The target was a two-component system response regulator from Sphingomonas turrisvirgatae: MLVVEDNELNLKLFCDLLRAHGYETAPVRDGREAVSTARTFAPDLVITDIQLPHISGLDIIGRMKSDGMLKKVPIMAVTAYAGQDDEARVRAAGANAYVTKPISVMRFVEEVQALI

The starting design was a 72-residue minibinder: SKLSEKEREEIAREILIKPAEEQVDLIEKYFKKKGSKKAKLVEYYTKAFKKVKSFDQKFFIFQFLLDLYQRQ

The site centered on the target's hydrophobic Leu13, Phe14, Leu17, Ile103 and Val105, bordered by polar residues including Asn10, Lys12, Asp16 and His21. The binder's helix 4 lay across this patch, with helix 3 beside target Lys12 and Asp16 and helix 1 near target Met106. All structures here were computed, and every binding outcome was inferred from them rather than measured.

The first mutant changed binder glutamine 57 to threonine in helix 4, where the glutamine hydrogen-bonded to target Asn7 and Asn10. Predicted binding was essentially unchanged. Thr57 kept the Asn10 bond and met target Leu9, perhaps offsetting the lost Asn7 bond. The starting design remained the baseline, the best design so far.

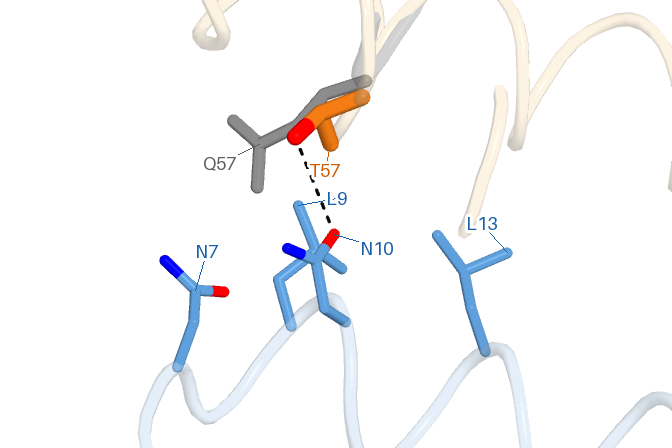
Glutamine 57 to threonine near target Asn7, Leu9 and Asn10, with the old side chain gray, the new one orange and target residues blue. Each close-up shows one of several predicted models, with close polar atoms joined by dashes; the text goes by what most predictions agree on, which may be fewer bonds.

Next came arginine 8 to tyrosine, leucine 41 to asparagine, phenylalanine 60 to methionine and glutamine 63 to valine. The original residues touched, respectively, the target's Met106, Asp16, hydrophobic center and Val105. This mutant was predicted to associate far less readily than the baseline. It could not be placed reliably, so no individual mutation could be blamed.

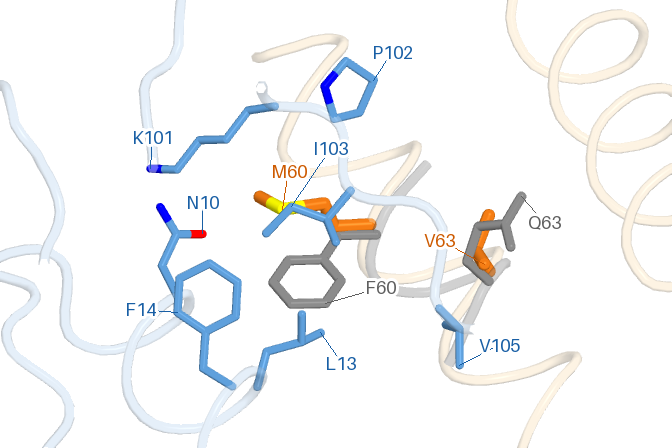
Phenylalanine 60 to methionine and glutamine 63 to valine near target Leu13, Phe14, Ile103 and Val105.

Aspartate 67 to leucine replaced a helix 4 residue that hydrogen-bonded to target His21 and touched Val105. Introducing it improved predicted binding. Leu67 rested against His21, binder Phe60 reached target Leu17, and binder Gln63 bonded to the backbone of target Ile103 and Val105, while binder Glu5 lost its contacts. Removing a charge beside the hydrophobic patch may have let the helix settle better. This became the baseline.

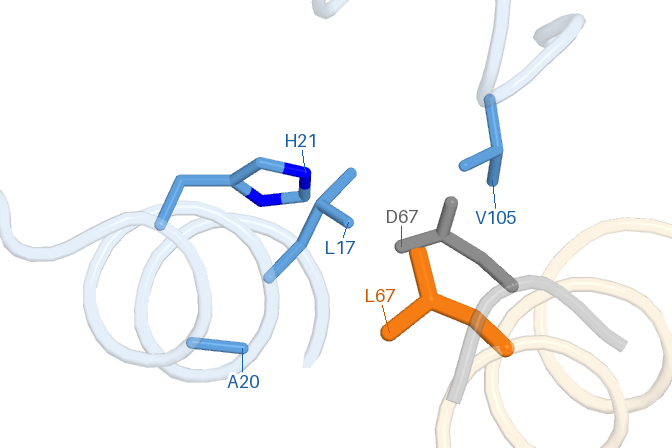
Aspartate 67 to leucine near target Leu17, Ala20, His21 and Val105.

Phenylalanine 59 to histidine was paired with isoleucine 61 to leucine. Phe59 grazed target Pro102 and Ile103, and Ile61 lay against Leu13. Given both mutations, expected binding was greatly diminished. His59 kept the light contacts and Leu61 added target Leu9, while binder Arg71 lost target His21. These modest shifts did not readily explain the drop.

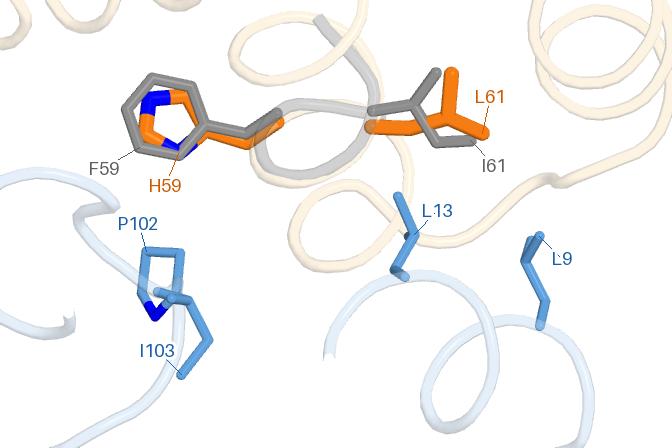
Isoleucine 61 to leucine and phenylalanine 59 to histidine near target Leu9, Leu13, Pro102 and Ile103.

Another mutant combined leucine 41 to arginine, phenylalanine 55 to asparagine, isoleucine 61 to glycine and leucine 67 to glutamine. Leu41 brushed target Lys12 and Asp16, Phe55 brushed Pro102, and Ile61 and Leu67 met Leu13 and His21, respectively. The binder's modelled hold was far weaker. Asn55 made no lasting contact, and the other replacements only skimmed the target. Lost hydrophobic packing and a helix-loosening glycine were plausible causes.

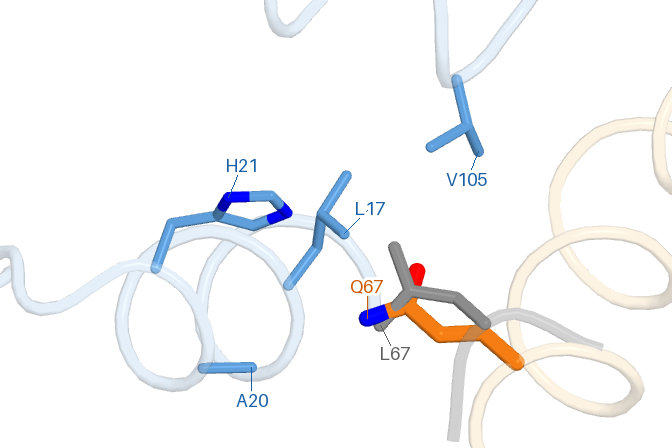
Leucine 67 to glutamine near target Leu17, Ala20, His21 and Val105.

Tyrosine 44 to glutamine and tyrosine 45 to isoleucine, both in helix 3, came with isoleucine 61 to valine and arginine 71 to tyrosine. Tyr44 touched target Lys12, Tyr45 covered Lys12 and Leu13 while bonding to Asp16, Ile61 touched Leu13, and Arg71 bonded to Ala20 and His21. Predicted binding was severely impaired, and no dependable complex emerged. Thinner coverage of Lys12 and Leu13 may have contributed.

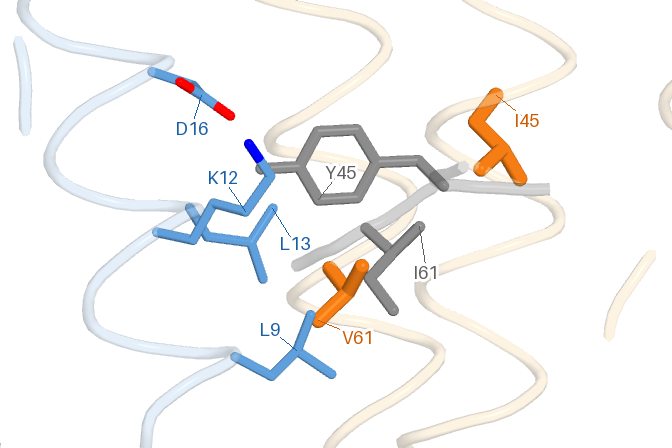
Tyrosine 45 to isoleucine and isoleucine 61 to valine, overlaid on the baseline pose near target Lys12, Leu13 and Asp16.

The next mutations were tyrosine 45 to threonine, glutamine 57 to asparagine, phenylalanine 64 to methionine and arginine 71 to asparagine. Phe64 lay against target Leu13, Asp16 and Leu17, and the other three supplied hydrogen bonds around the rim. Association was predicted to be far poorer, and the binder's position was uncertain. The shorter polar side chains perhaps could not reach their partners.

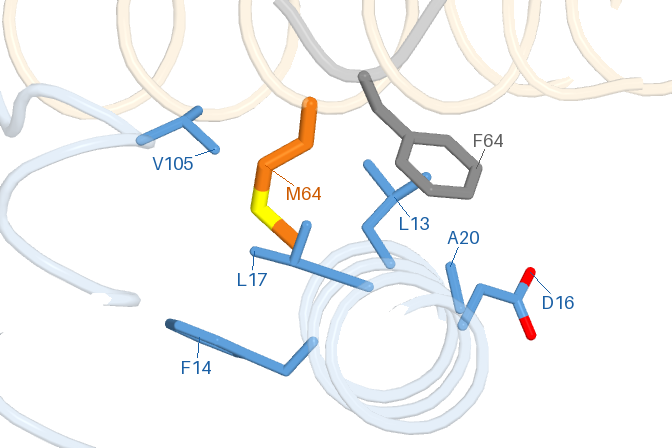
Phenylalanine 64 to methionine near target Leu13, Asp16 and Leu17.

Tyrosine 45 to tryptophan was tried with glutamine 57 to threonine, phenylalanine 60 to methionine and leucine 67 to aspartate. The old residues engaged the target's Asp16 region, Asn7 and Asn10, hydrophobic center and His21, respectively. Introducing the set brought a steep decline in computed binding. Trp45 kept the Asp16 bond, but Thr57 lost Asn7, and Met60 lost Leu17 and Val105. Reduced central packing probably compounded the return of Asp67, despite its renewed bond to His21.

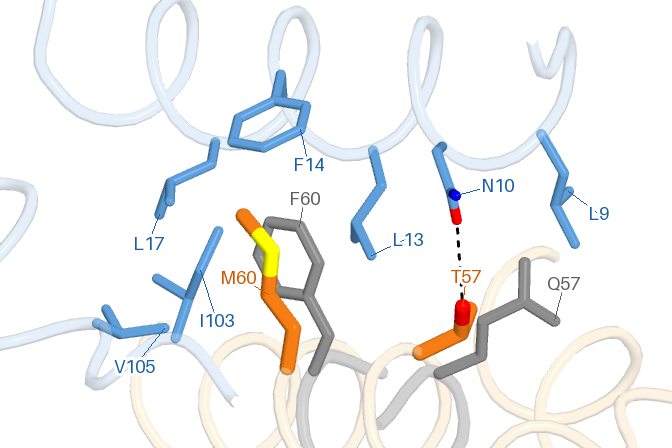
Phenylalanine 60 to methionine and glutamine 57 to threonine near target Asn10, Leu13, Phe14 and Ile103.

Tyrosine 44 to methionine and glutamine 63 to leucine altered a contact with target Lys12 and the bonds to the backbone of target Ile103 and Val105. With this pair, expected binding fell sharply, and no trustworthy arrangement was found. Leucine's side chain cannot form hydrogen bonds, a possible cause, though its effect was not isolated.

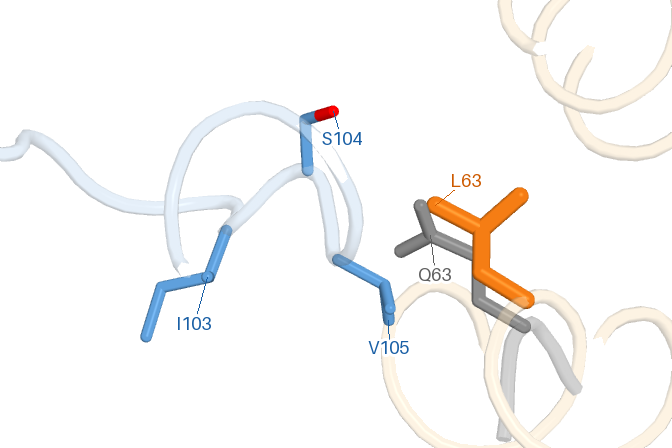
Glutamine 63 to leucine near target Ile103, Ser104 and Val105.

Glutamate 5 to proline changed a helix 1 residue that no longer held any persistent target contact. The predicted hold stayed about the same. Pro5 also stayed clear of the target, which likely explained the indifference, although binder Phe55 settled against target Pro102. The baseline was kept.

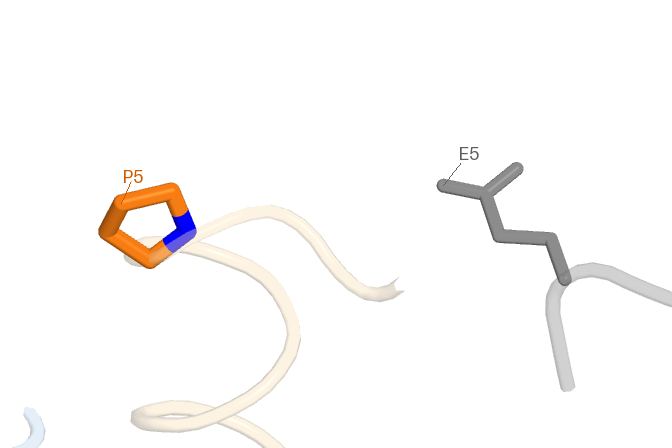
Glutamate 5 to proline, with the old binder overlaid on the new pose and no target residue close enough to draw.

Glutamate 5 to proline was then combined with phenylalanine 64 to leucine, replacing the ring that touched target Leu13, Asp16 and Leu17. Predicted binding improved. Leu64 touched only Leu17, Pro5 met target Met106, binder Glu9 bonded to target Ser104, and binder Leu41 met Asp16, while Arg71 lost target His21. Since proline alone had been neutral, the smaller leucine seemed to help, alone or together with it, perhaps by letting the binder reseat. Both mutations entered the baseline.

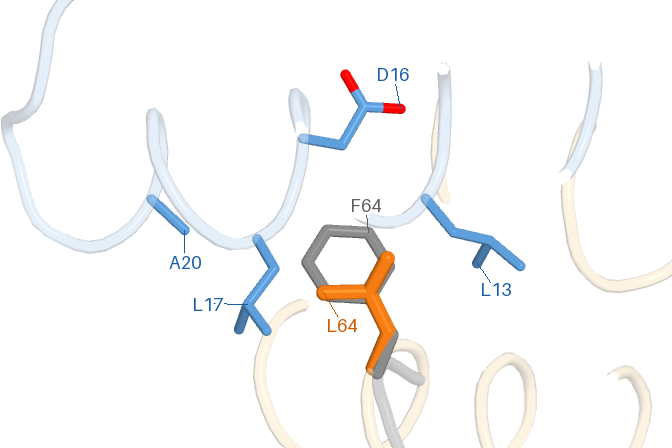
Phenylalanine 64 to leucine near target Leu13, Asp16, Leu17 and Ala20.

Helix 4 next received aspartate 56 to glutamine, phenylalanine 60 to valine, isoleucine 61 to histidine and leucine 67 to asparagine. The originals touched the target's Pro102, hydrophobic center, Leu13 and, lightly, the His21 region. The result was a large decline in predicted binding, without a reliable placement. A small valine and more polar neighbors probably suited the hydrophobic patch poorly.

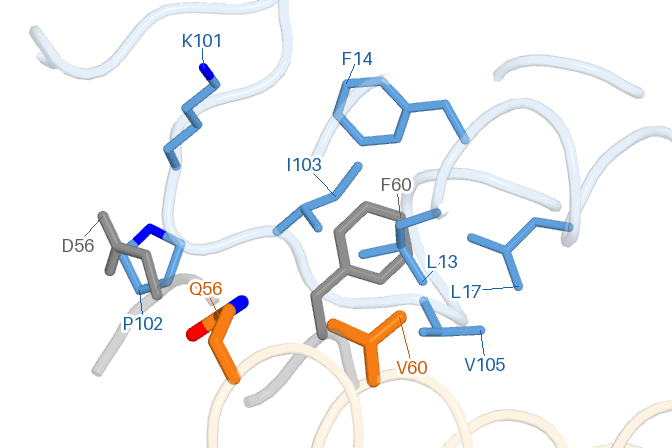
Phenylalanine 60 to valine and aspartate 56 to glutamine near target Leu13, Phe14, Pro102 and Ile103.

Glutamate 9 to tyrosine accompanied tyrosine 44 to glycine, phenylalanine 55 to tryptophan and phenylalanine 59 to serine. Glu9 bonded to target Ser104, Tyr44 touched Lys12, and both phenylalanines met Pro102. Given these mutations, expected binding was much diminished. No convincing complex formed, so disturbed aromatic packing remained only a possible explanation.

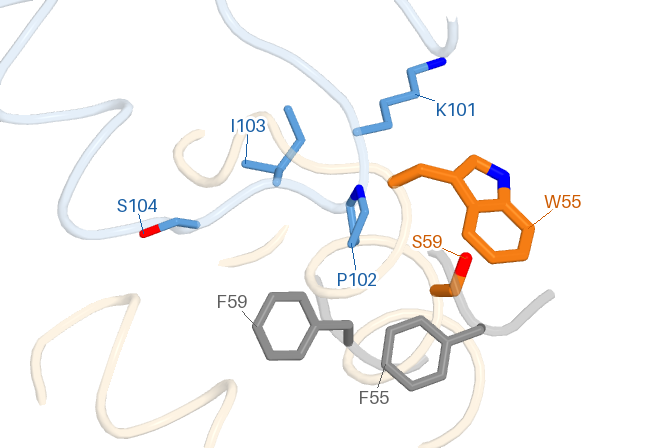
Phenylalanine 59 to serine and phenylalanine 55 to tryptophan, overlaid on the baseline pose near target Pro102 and Ile103.

Lysine 34 to alanine and glycine 35 to lysine changed binder loop residues without regular target contacts. The modelled hold was weaker. Neither replacement engaged the target, so contacts offered no explanation, though glycine may have allowed a turn that lysine adopts less easily.

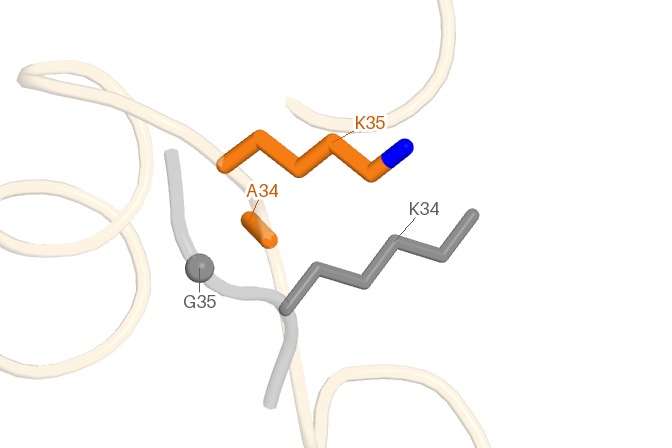
Lysine 34 to alanine and glycine 35 to lysine, with no target residue close enough to draw.

Tyrosine 44 to glutamine returned with phenylalanine 55 to methionine, leucine 64 to methionine and arginine 71 to valine. The old residues contacted target Lys12, Pro102, Leu17 and the Ala20 backbone, respectively. Predicted binding was badly impaired. Gln44 bonded to Lys12 and Met64 touched Asp16 and Leu17, but Met55 and Val71 disengaged, and binder Tyr45 lost its bond to the Lys12 backbone. Losses around the rim apparently outweighed the gains.

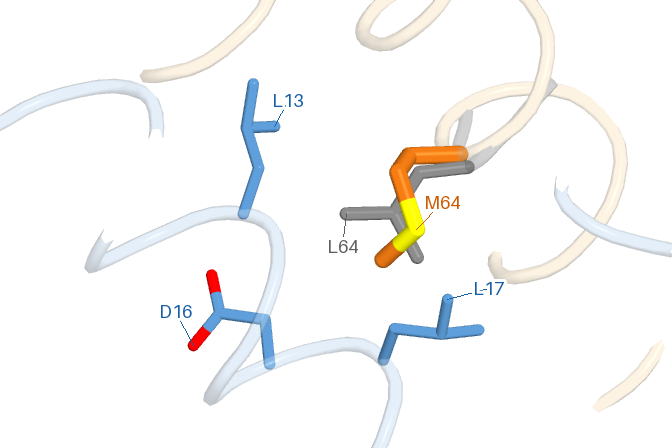
Leucine 64 to methionine near target Leu13, Asp16 and Leu17.

Isoleucine 17 to asparagine, leucine 26 to phenylalanine, lysine 38 to asparagine and threonine 46 to alanine changed residues in helices 1 to 3, none consistently touching the target. This mutant was predicted to associate more readily and became the baseline. The replacements made no lasting target contacts either, leaving the gain unexplained, though an adjustment of the binder's own fold was possible.

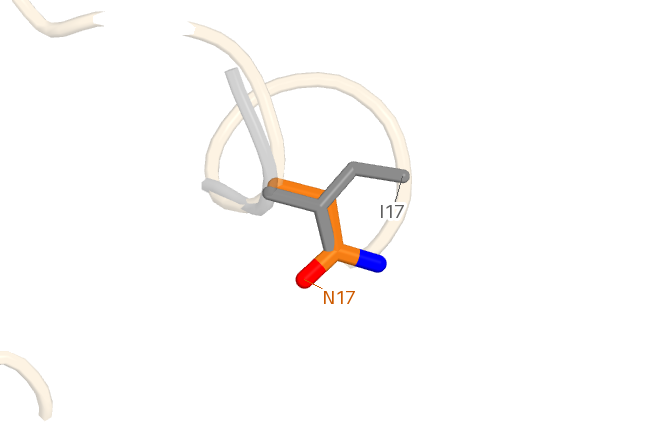
Isoleucine 17 to asparagine, with no target residue close enough to draw.

That mutant was the best overall, carrying Pro5, Asn17, Phe26, Asn38, Ala46, Leu64 and Leu67, and was predicted to bind far better than the start: SKLSPKEREEIAREILNKPAEEQVDFIEKYFKKKGSKNAKLVEYYAKAFKKVKSFDQKFFIFQLLLLLYQRQ

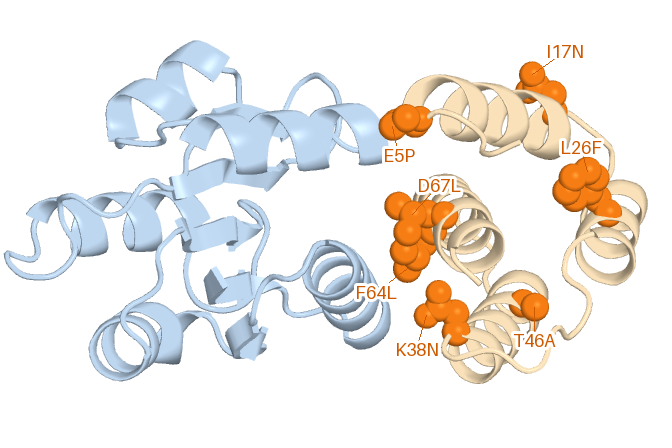
The final complex, with the target pale blue, the binder pale orange and side chains differing from the start as orange spheres.

The predictions favored a hydrophobic face on binder helix 4: Phe60 across the target's central patch, Ile61 on Leu13, a compact Leu64 on Leu17, and Phe55 and Phe59 at Pro102. Leucine was preferred to aspartate at 67, although it kept no firm contact in the final complex. Around this face, they favored binder Tyr44 and Tyr45 over target Lys12, and hydrogen bonds from Tyr45 to target Asp16, Gln57 to Asn7 and Asn10, Glu9 to Ser104, and Gln63 and Arg71 to the target's backbone. Threonine was tolerated at 57. They disfavored shrinking Phe60, making the hydrophobic face polar, stripping rim contacts or altering the loop at Gly35, though each warning rested on mutations made in combination.